The target is an OB domain-containing protein. Its site consists of a helix near the C terminus, the loops on either side of it, and neighbouring strand and loop residues.

Target sequence: MRAYLEGVHMNDRIFYKEKSLKEVDVEKDDRIKVLGTIVNLDYENSSFDIDDSSGRTTVIVKNSELMKGLKLGQFVRVFGRVVPYEGGFEIIADLIQDMNNLNKEILKEYLELKKSLKA

The starting design is a 69-residue helical minibinder: SHIVSRKAVERFSKDDPKLKKAVDAFFKSVGGKKRVDLRVLMKGLLKAVKKGKVELLPVDALVDKLLRQ

Backbone model:
Amino acid sequence: MRAYLEGVHMNDRIFYKEKSLKEVDVEKDDRIKVLGTIVNLDYENSSFDIDDSSGRTTVIVKNSELMKGLKLGQFVRVFGRVVPYEGGFEIIADLIQDMNNLNKEILKEYLELKKSLKA
Amino acid sequence: SHIVSRKAVERFSKDDPKLKKAVDAFFKSVGGKKRVDLRVLMKGLLKAVKKGKVELLPVDALVDKLLRQ
């Protein structure tokens, strides 16, 4: 399951662009992946809000059974498609990865190292 | 700190030839250690990406797998 979403396999079939929520361009972005915290769960609408400190948006979960495994405060990575909505956007999730057991500090350092390589 | 084993790194990199070569070169550069700080590995592999020796996406996948341990 997890292997088909890792970079090696995704390079050959499906590409998701790494974004912070503030960086999302509704006009240009289609498939994105975003890291954030679940700050609201809406079981009636099969959705949750994700907050990555740069922004907050709604994630639509097509398979409502996946909602059962989600928890408020959970750290997740969402792979999904940007959909315009009322002056902003929503994300239709293709996959949601649990990231709670990851060291957030090391992950943040890795992301900063990647940015510094472009300078 | 986050220490990872050479065996785990090698296992997660074996299916990408350029990544495998970059991992082998990294462990040679640190004297053949059996364990390494993940931060040091990340810096080494990203240098290899900058030099064009391996693509970024395989390195991302490797780091993600190591972070999940």

Every structure and change in binding described here is a computed prediction, not a measurement. Each step mutates the parent, the best binder so far, and mutated positions always belong to the binder.

Step 1 is L to R at position 46, in helix 3. The starting design has no reliable placement on the target, so its contacts cannot be assigned. The mutant's predicted association is disfavored relative to the parent. It too lacks a clear pose, leaving the cause unknown.

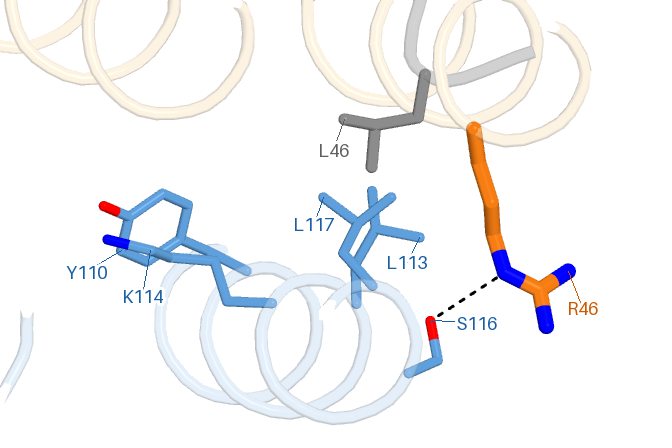
L to R at position 46, with the old side chain gray, the new one orange, and target Y110, L113, K114 and L117 blue. Only one of the repeated predictions is pictured each time, with dashes for its possible hydrogen bonds; the text counts only contacts that most of the models share.

Step 2 pairs D to R at position 60 with D to E at position 64, both in helix 4 and without known partners. The pair is a predicted loss for binding. Docking stays uncertain, and this step cannot separate the two mutations.

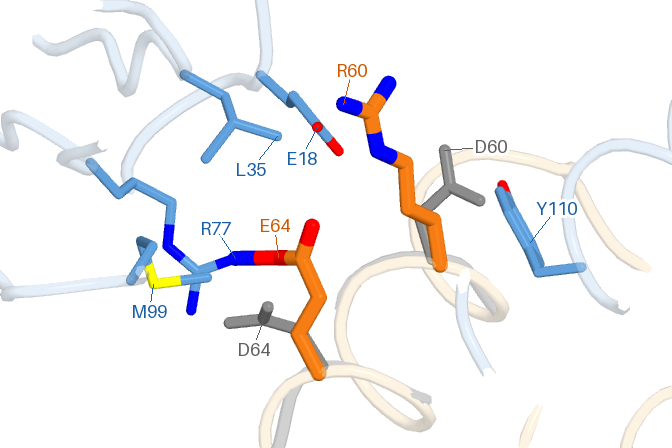
D to R at position 60 and D to E at position 64, overlaid with target E18, R77 and Y110.

Step 3 makes D to A at position 64 and L to I at position 67, again in the unplaced helix 4. In the model, the change seems to do nothing. No definite interface emerges, and the parent stays.

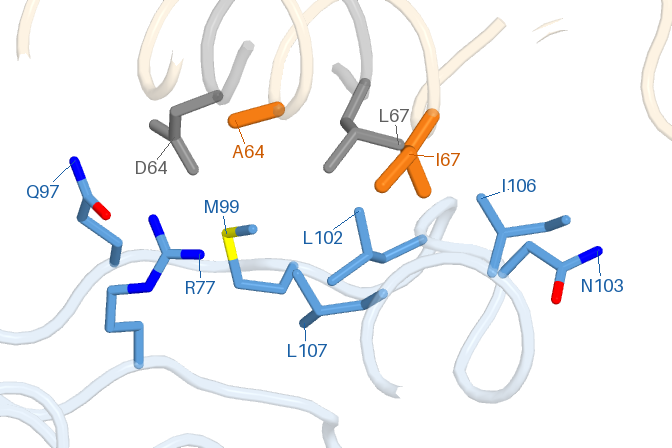
D to A at position 64 and L to I at position 67, with target R77, L102 and I106.

Step 4 reverses a helix 3 charge of unknown role, R to E at position 39. As a result, predicted affinity is lost. There is no trustworthy pose to explain why.

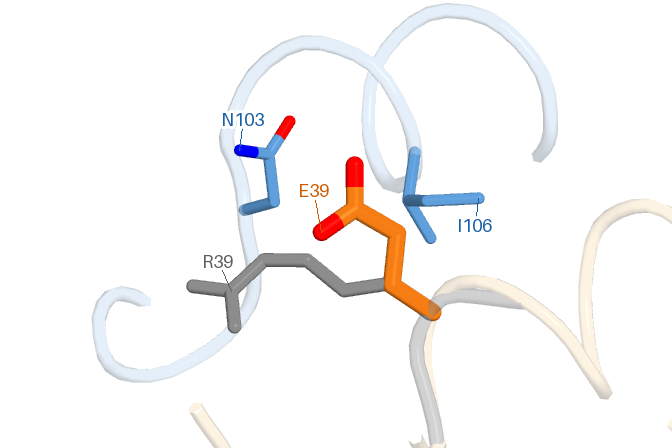
R to E at position 39, overlaid with target N103 and I106.

Step 5 is L to P at position 57, a helix 4 residue with no assigned contacts. The prediction: no change in binding. Placement remains unresolved, and the proline is not kept.

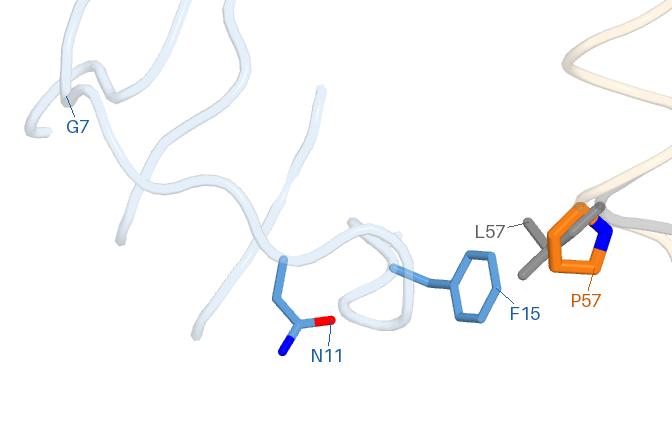
L to P at position 57, with target G7, N11 and F15.

Step 6 is M to Y at position 42, in helix 3, where the methionine's partners are undefined. Under this mutation, computed affinity goes down. The binder still finds no settled position, so the reason is open.

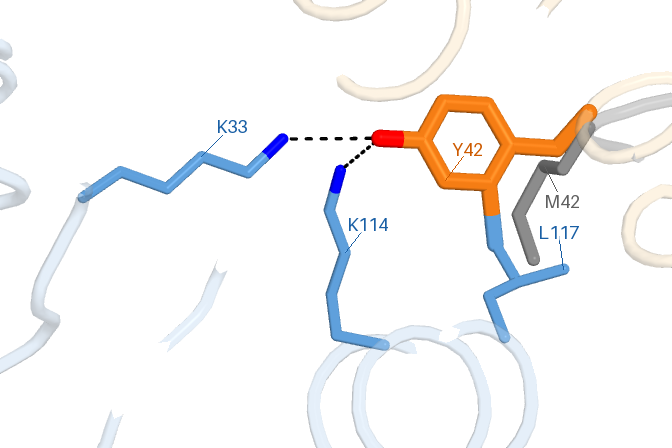
M to Y at position 42, overlaid with target K33, K114 and L117.

Step 7 is D to W at position 60, exchanging a small acid without known contacts for a bulky aromatic. For this binder, modelled association is less favorable than for the parent. Its docking is too uncertain to interpret.

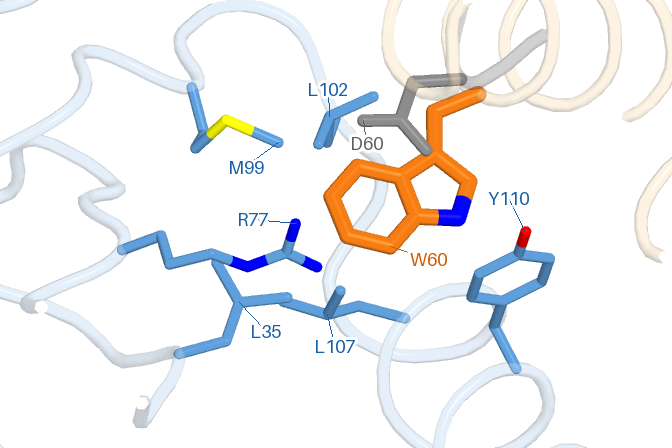
D to W at position 60, overlaid with target R77, L102 and Y110.

Step 8 takes D to E at position 64 alone, still on the unplaced starting design. It is a large predicted gain for binding, and the mutant becomes the parent. The binder now docks in a defined way, with E64 forming a salt bridge to target R77. The extra methylene probably lets the acid reach the arginine. Since step 2 also carries E64, its loss points to the arginine at position 60.

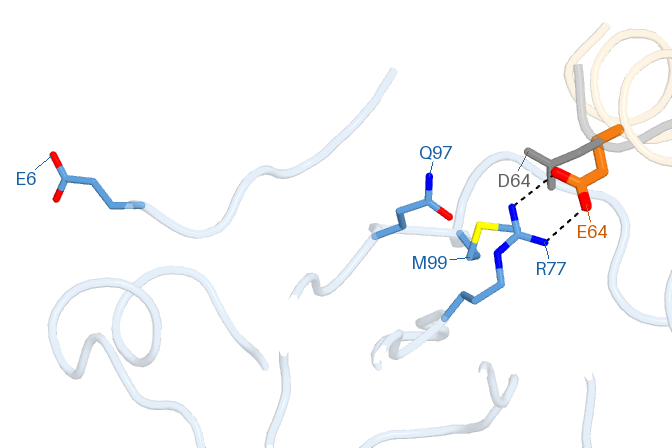
D to E at position 64, with target R77, Q97 and M99.

Step 9 is R to Y at position 68, in the binder's tail, where the arginine rests against target L102. The change seems to hurt predicted binding badly. The defined pose disappears, suggesting that a rigid ring fits poorly here.

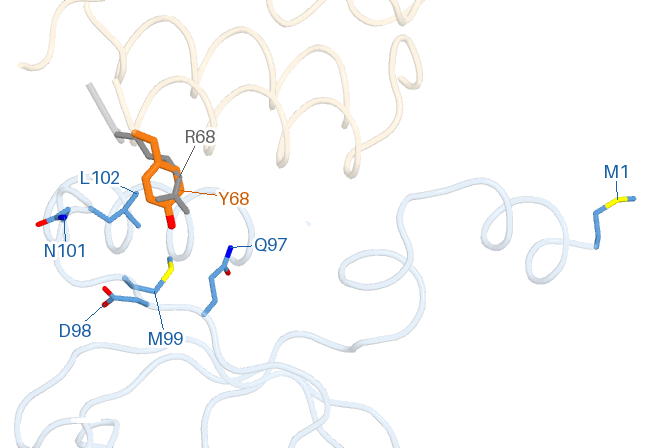
R to Y at position 68, with target M99, N101 and L102.

Step 10 replaces that same neighbour of target L102, with R to E at position 68. Predicted affinity is gained, and E68 joins E64 in the parent. The glutamate only grazes target N101 and L102, so direct contacts do not explain the improvement.

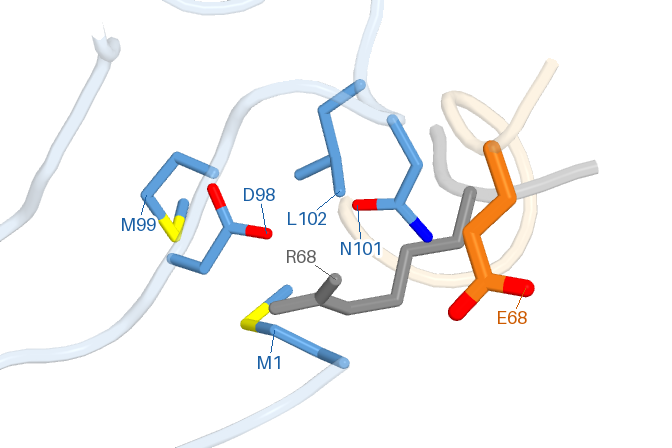
R to E at position 68, with target M99, N101 and L102.

Step 11 is E to L at position 64, where the glutamate pairs with target R77 and lies against target L102. The computed result: a far worse binder. It has no dependable pose, probably because leucine offers nonpolar contact but cannot replace the salt bridge.

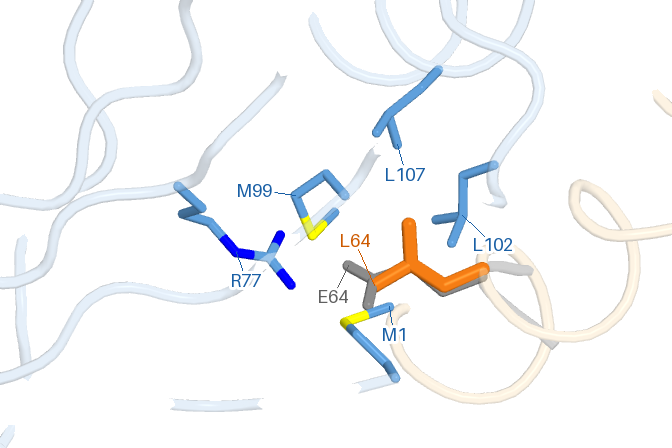
E to L at position 64, overlaid on the parent's pose with target R77, L102 and L107.

Step 12 combines K to V at position 50 with E to F at position 68. K50, in helix 3, hydrogen-bonds to the backbone of target L117, while E68 brushes target N101 and L102. Expected affinity goes down sharply, and docking becomes uncertain. Either the missing hydrogen bond donor or the ring at 68, which recalls step 9, could be responsible.

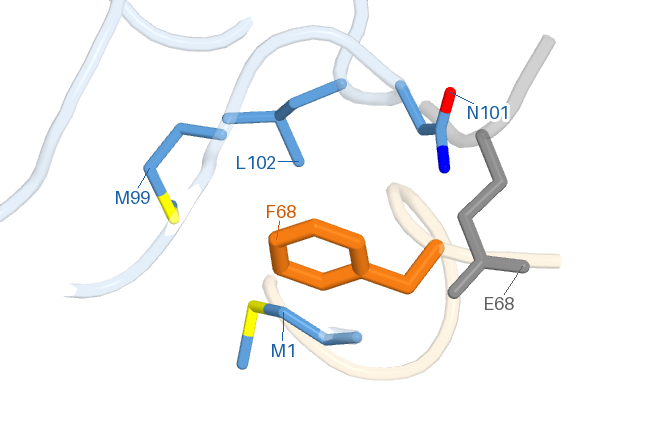
E to F at position 68, with target M99, N101 and L102.

Step 13 is E to D at position 55, a loop residue with no lasting target contact. Predicted association is on par with the parent, which is retained. The aspartate also stays off the target, which likely makes its shorter reach unimportant.

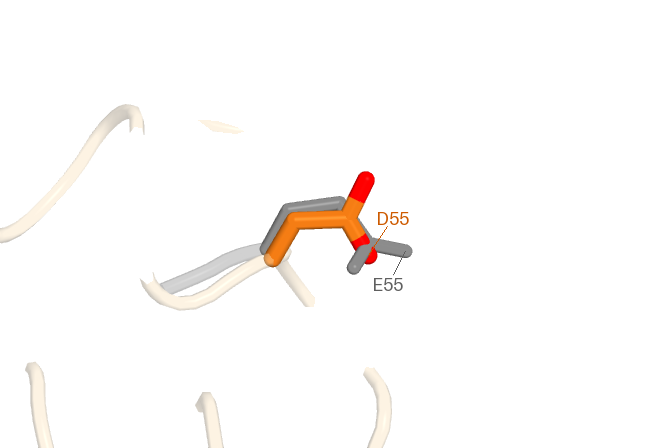
E to D at position 55, with no target residue near enough to draw.

Step 14 makes L to S at position 56 and E to R at position 64. L56, in helix 4, leans on target K114, and E64 meets target R77 and L102. Together they are a large predicted loss for binding, and no clear pose remains. Repulsion between the new arginine and target R77 is plausible, though the serine may contribute.

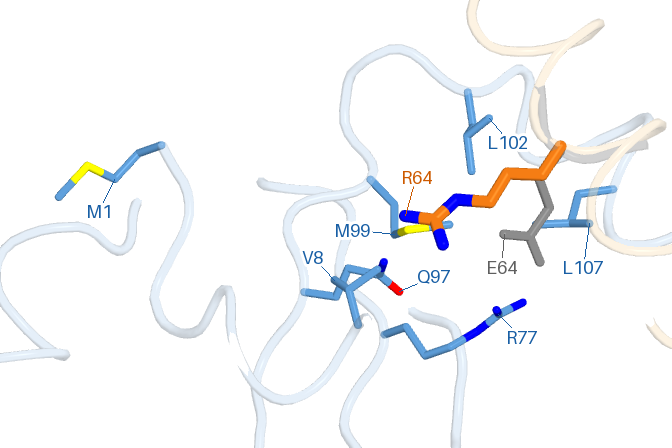
E to R at position 64, with target R77, M99 and L102.

Step 15 is L to W at position 56, enlarging the side chain beside target K114. The change seems to do nothing for modelled binding and is not carried forward. Tryptophan touches target K114 and K118, but more contact with these flexible lysines apparently adds little.

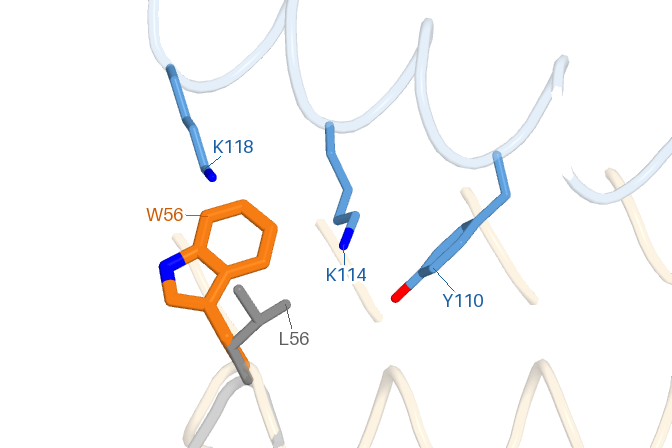
L to W at position 56, with target Y110, K114 and K118.

Step 16 joins L to I at position 38 with L to R at position 56. L38, in helix 3, just reaches target I106, and L56 lies against target K114. Computed affinity is gained, and both mutations enter the parent.

I38 now sits against target I106. R56 forms a salt bridge with target E18 and a hydrogen bond to the backbone of target A119, despite the nearby positive charge of target K114. Binder L46 also picks up target A119, and binder E68 settles onto target L102. Closer nonpolar fit and the new polar bonds may both help, but neither mutation is tested alone.

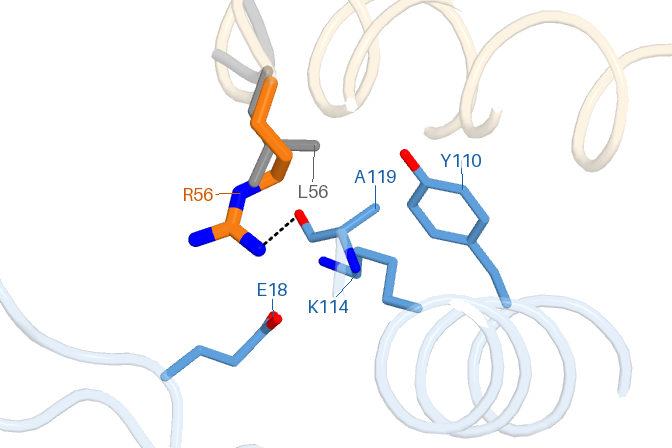
L to R at position 56, with target E18, K114 and A119.

Step 17 makes L to G at position 57 and E to F at position 64. L57 skims target K33, while E64 bridges to target R77 and contacts target L102. The prediction: a much worse binder.

G57 lightly touches target E18, F64 nestles among target L35, L102, L107 and Y110, and binder L67 gains target L102. Binder I38 leaves target I106, and binder R56 moves away from target K114. The added packing probably cannot make up for the salt bridge, although glycine may also weaken helix 4.

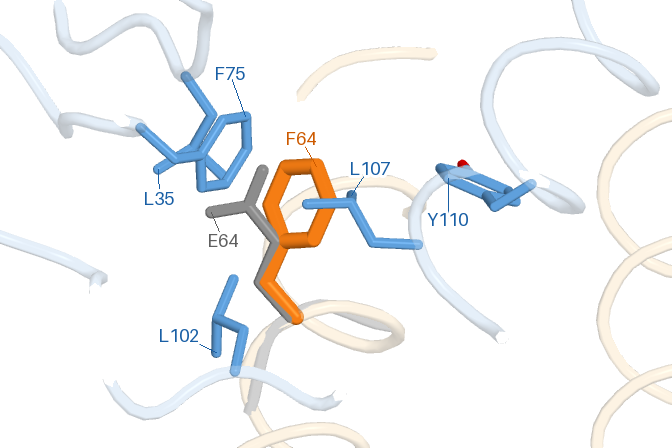
E to F at position 64, overlaid with target L35, L102, L107 and Y110.

Step 18 makes D to K at position 24, in helix 2, and V to E at position 40, in helix 3. Neither original residue consistently touches the target. Predicted affinity holds steady, and the parent is unchanged. The replacements also lie outside the interface, which likely explains the tolerance.

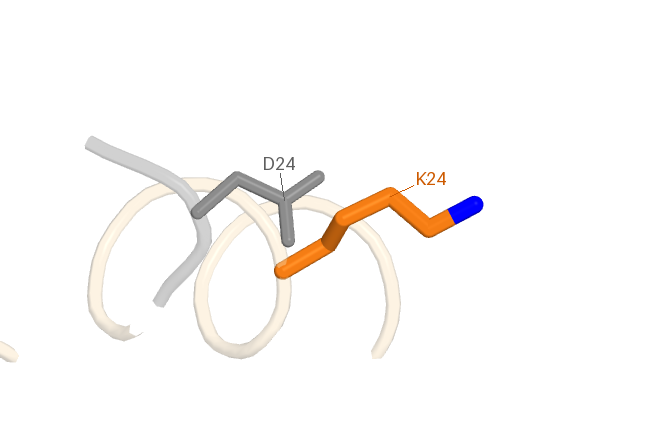
D to K at position 24, with no target residue within drawing range.

Step 19 combines L to W at position 46 with Q to M at position 69. L46 sits among target Y110, L113, K114, L117 and A119. The terminal Q69 shares a backbone hydrogen bond with target N101 and touches target L102 and N103. For this mutant, predicted association is strongly disfavored relative to the parent.

W46 keeps only target K114 and L117, and M69 has no stable contact. Elsewhere, binder H2 hydrogen-bonds to target N103, binder R39 and K50 lean on target I106 and L117 respectively, and binder R56 parts from target K114. An oversized ring may be shifting the interface, but its effect cannot be separated from that of the released tail.

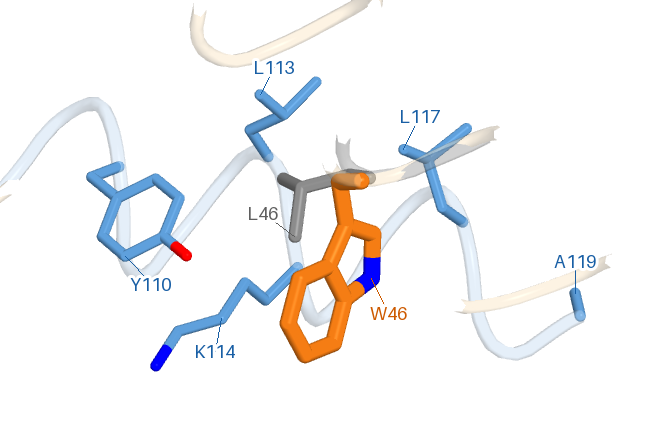
L to W at position 46, with target Y110, L113, K114, L117 and A119.

The best design comes from step 16 and differs from the start by I38, R56, E64 and E68. It has a confidently modelled interface and is predicted to bind far better than the starting design.

Its sequence: SHIVSRKAVERFSKDDPKLKKAVDAFFKSVGGKKRVDIRVLMKGLLKAVKKGKVERLPVDALVEKLLEQ

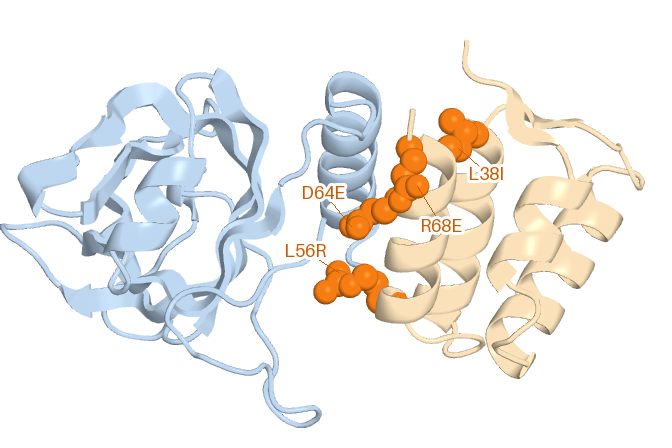
The whole complex, with the target pale blue, the binder pale orange, and side chains changed from the start as orange spheres.

The predictions favor a nonpolar face against the target's helix, bordered by matched charges. On that face, binder I38, M42, V63 and L67 together cover target I106, L107 and Y110, and a medium-sized L46 fits among target Y110, L113 and L117. The clearest preference is glutamate at binder position 64, long enough to reach target R77. Arginine at 56, facing target E18, is favored in combination with isoleucine at 38, and glutamate is the best residue tried at 68.

The modelled interface also uses binder D60 against target Y110 and K114, binder R39 against target E109, and binder K50 against the backbone of target L117. Backbone hydrogen bonds tie binder L67 and Q69 to target N103 and N101.

The predictions argue against shortening, removing or reversing the acid at 64, placing arginine or tryptophan at 60, and putting an aromatic ring at 68. With less certainty, they disfavor an acid at 39, tyrosine at 42, and bulky or charged residues at 46. Mutations away from the interface, at 24, 40 and 55, bring no expected benefit.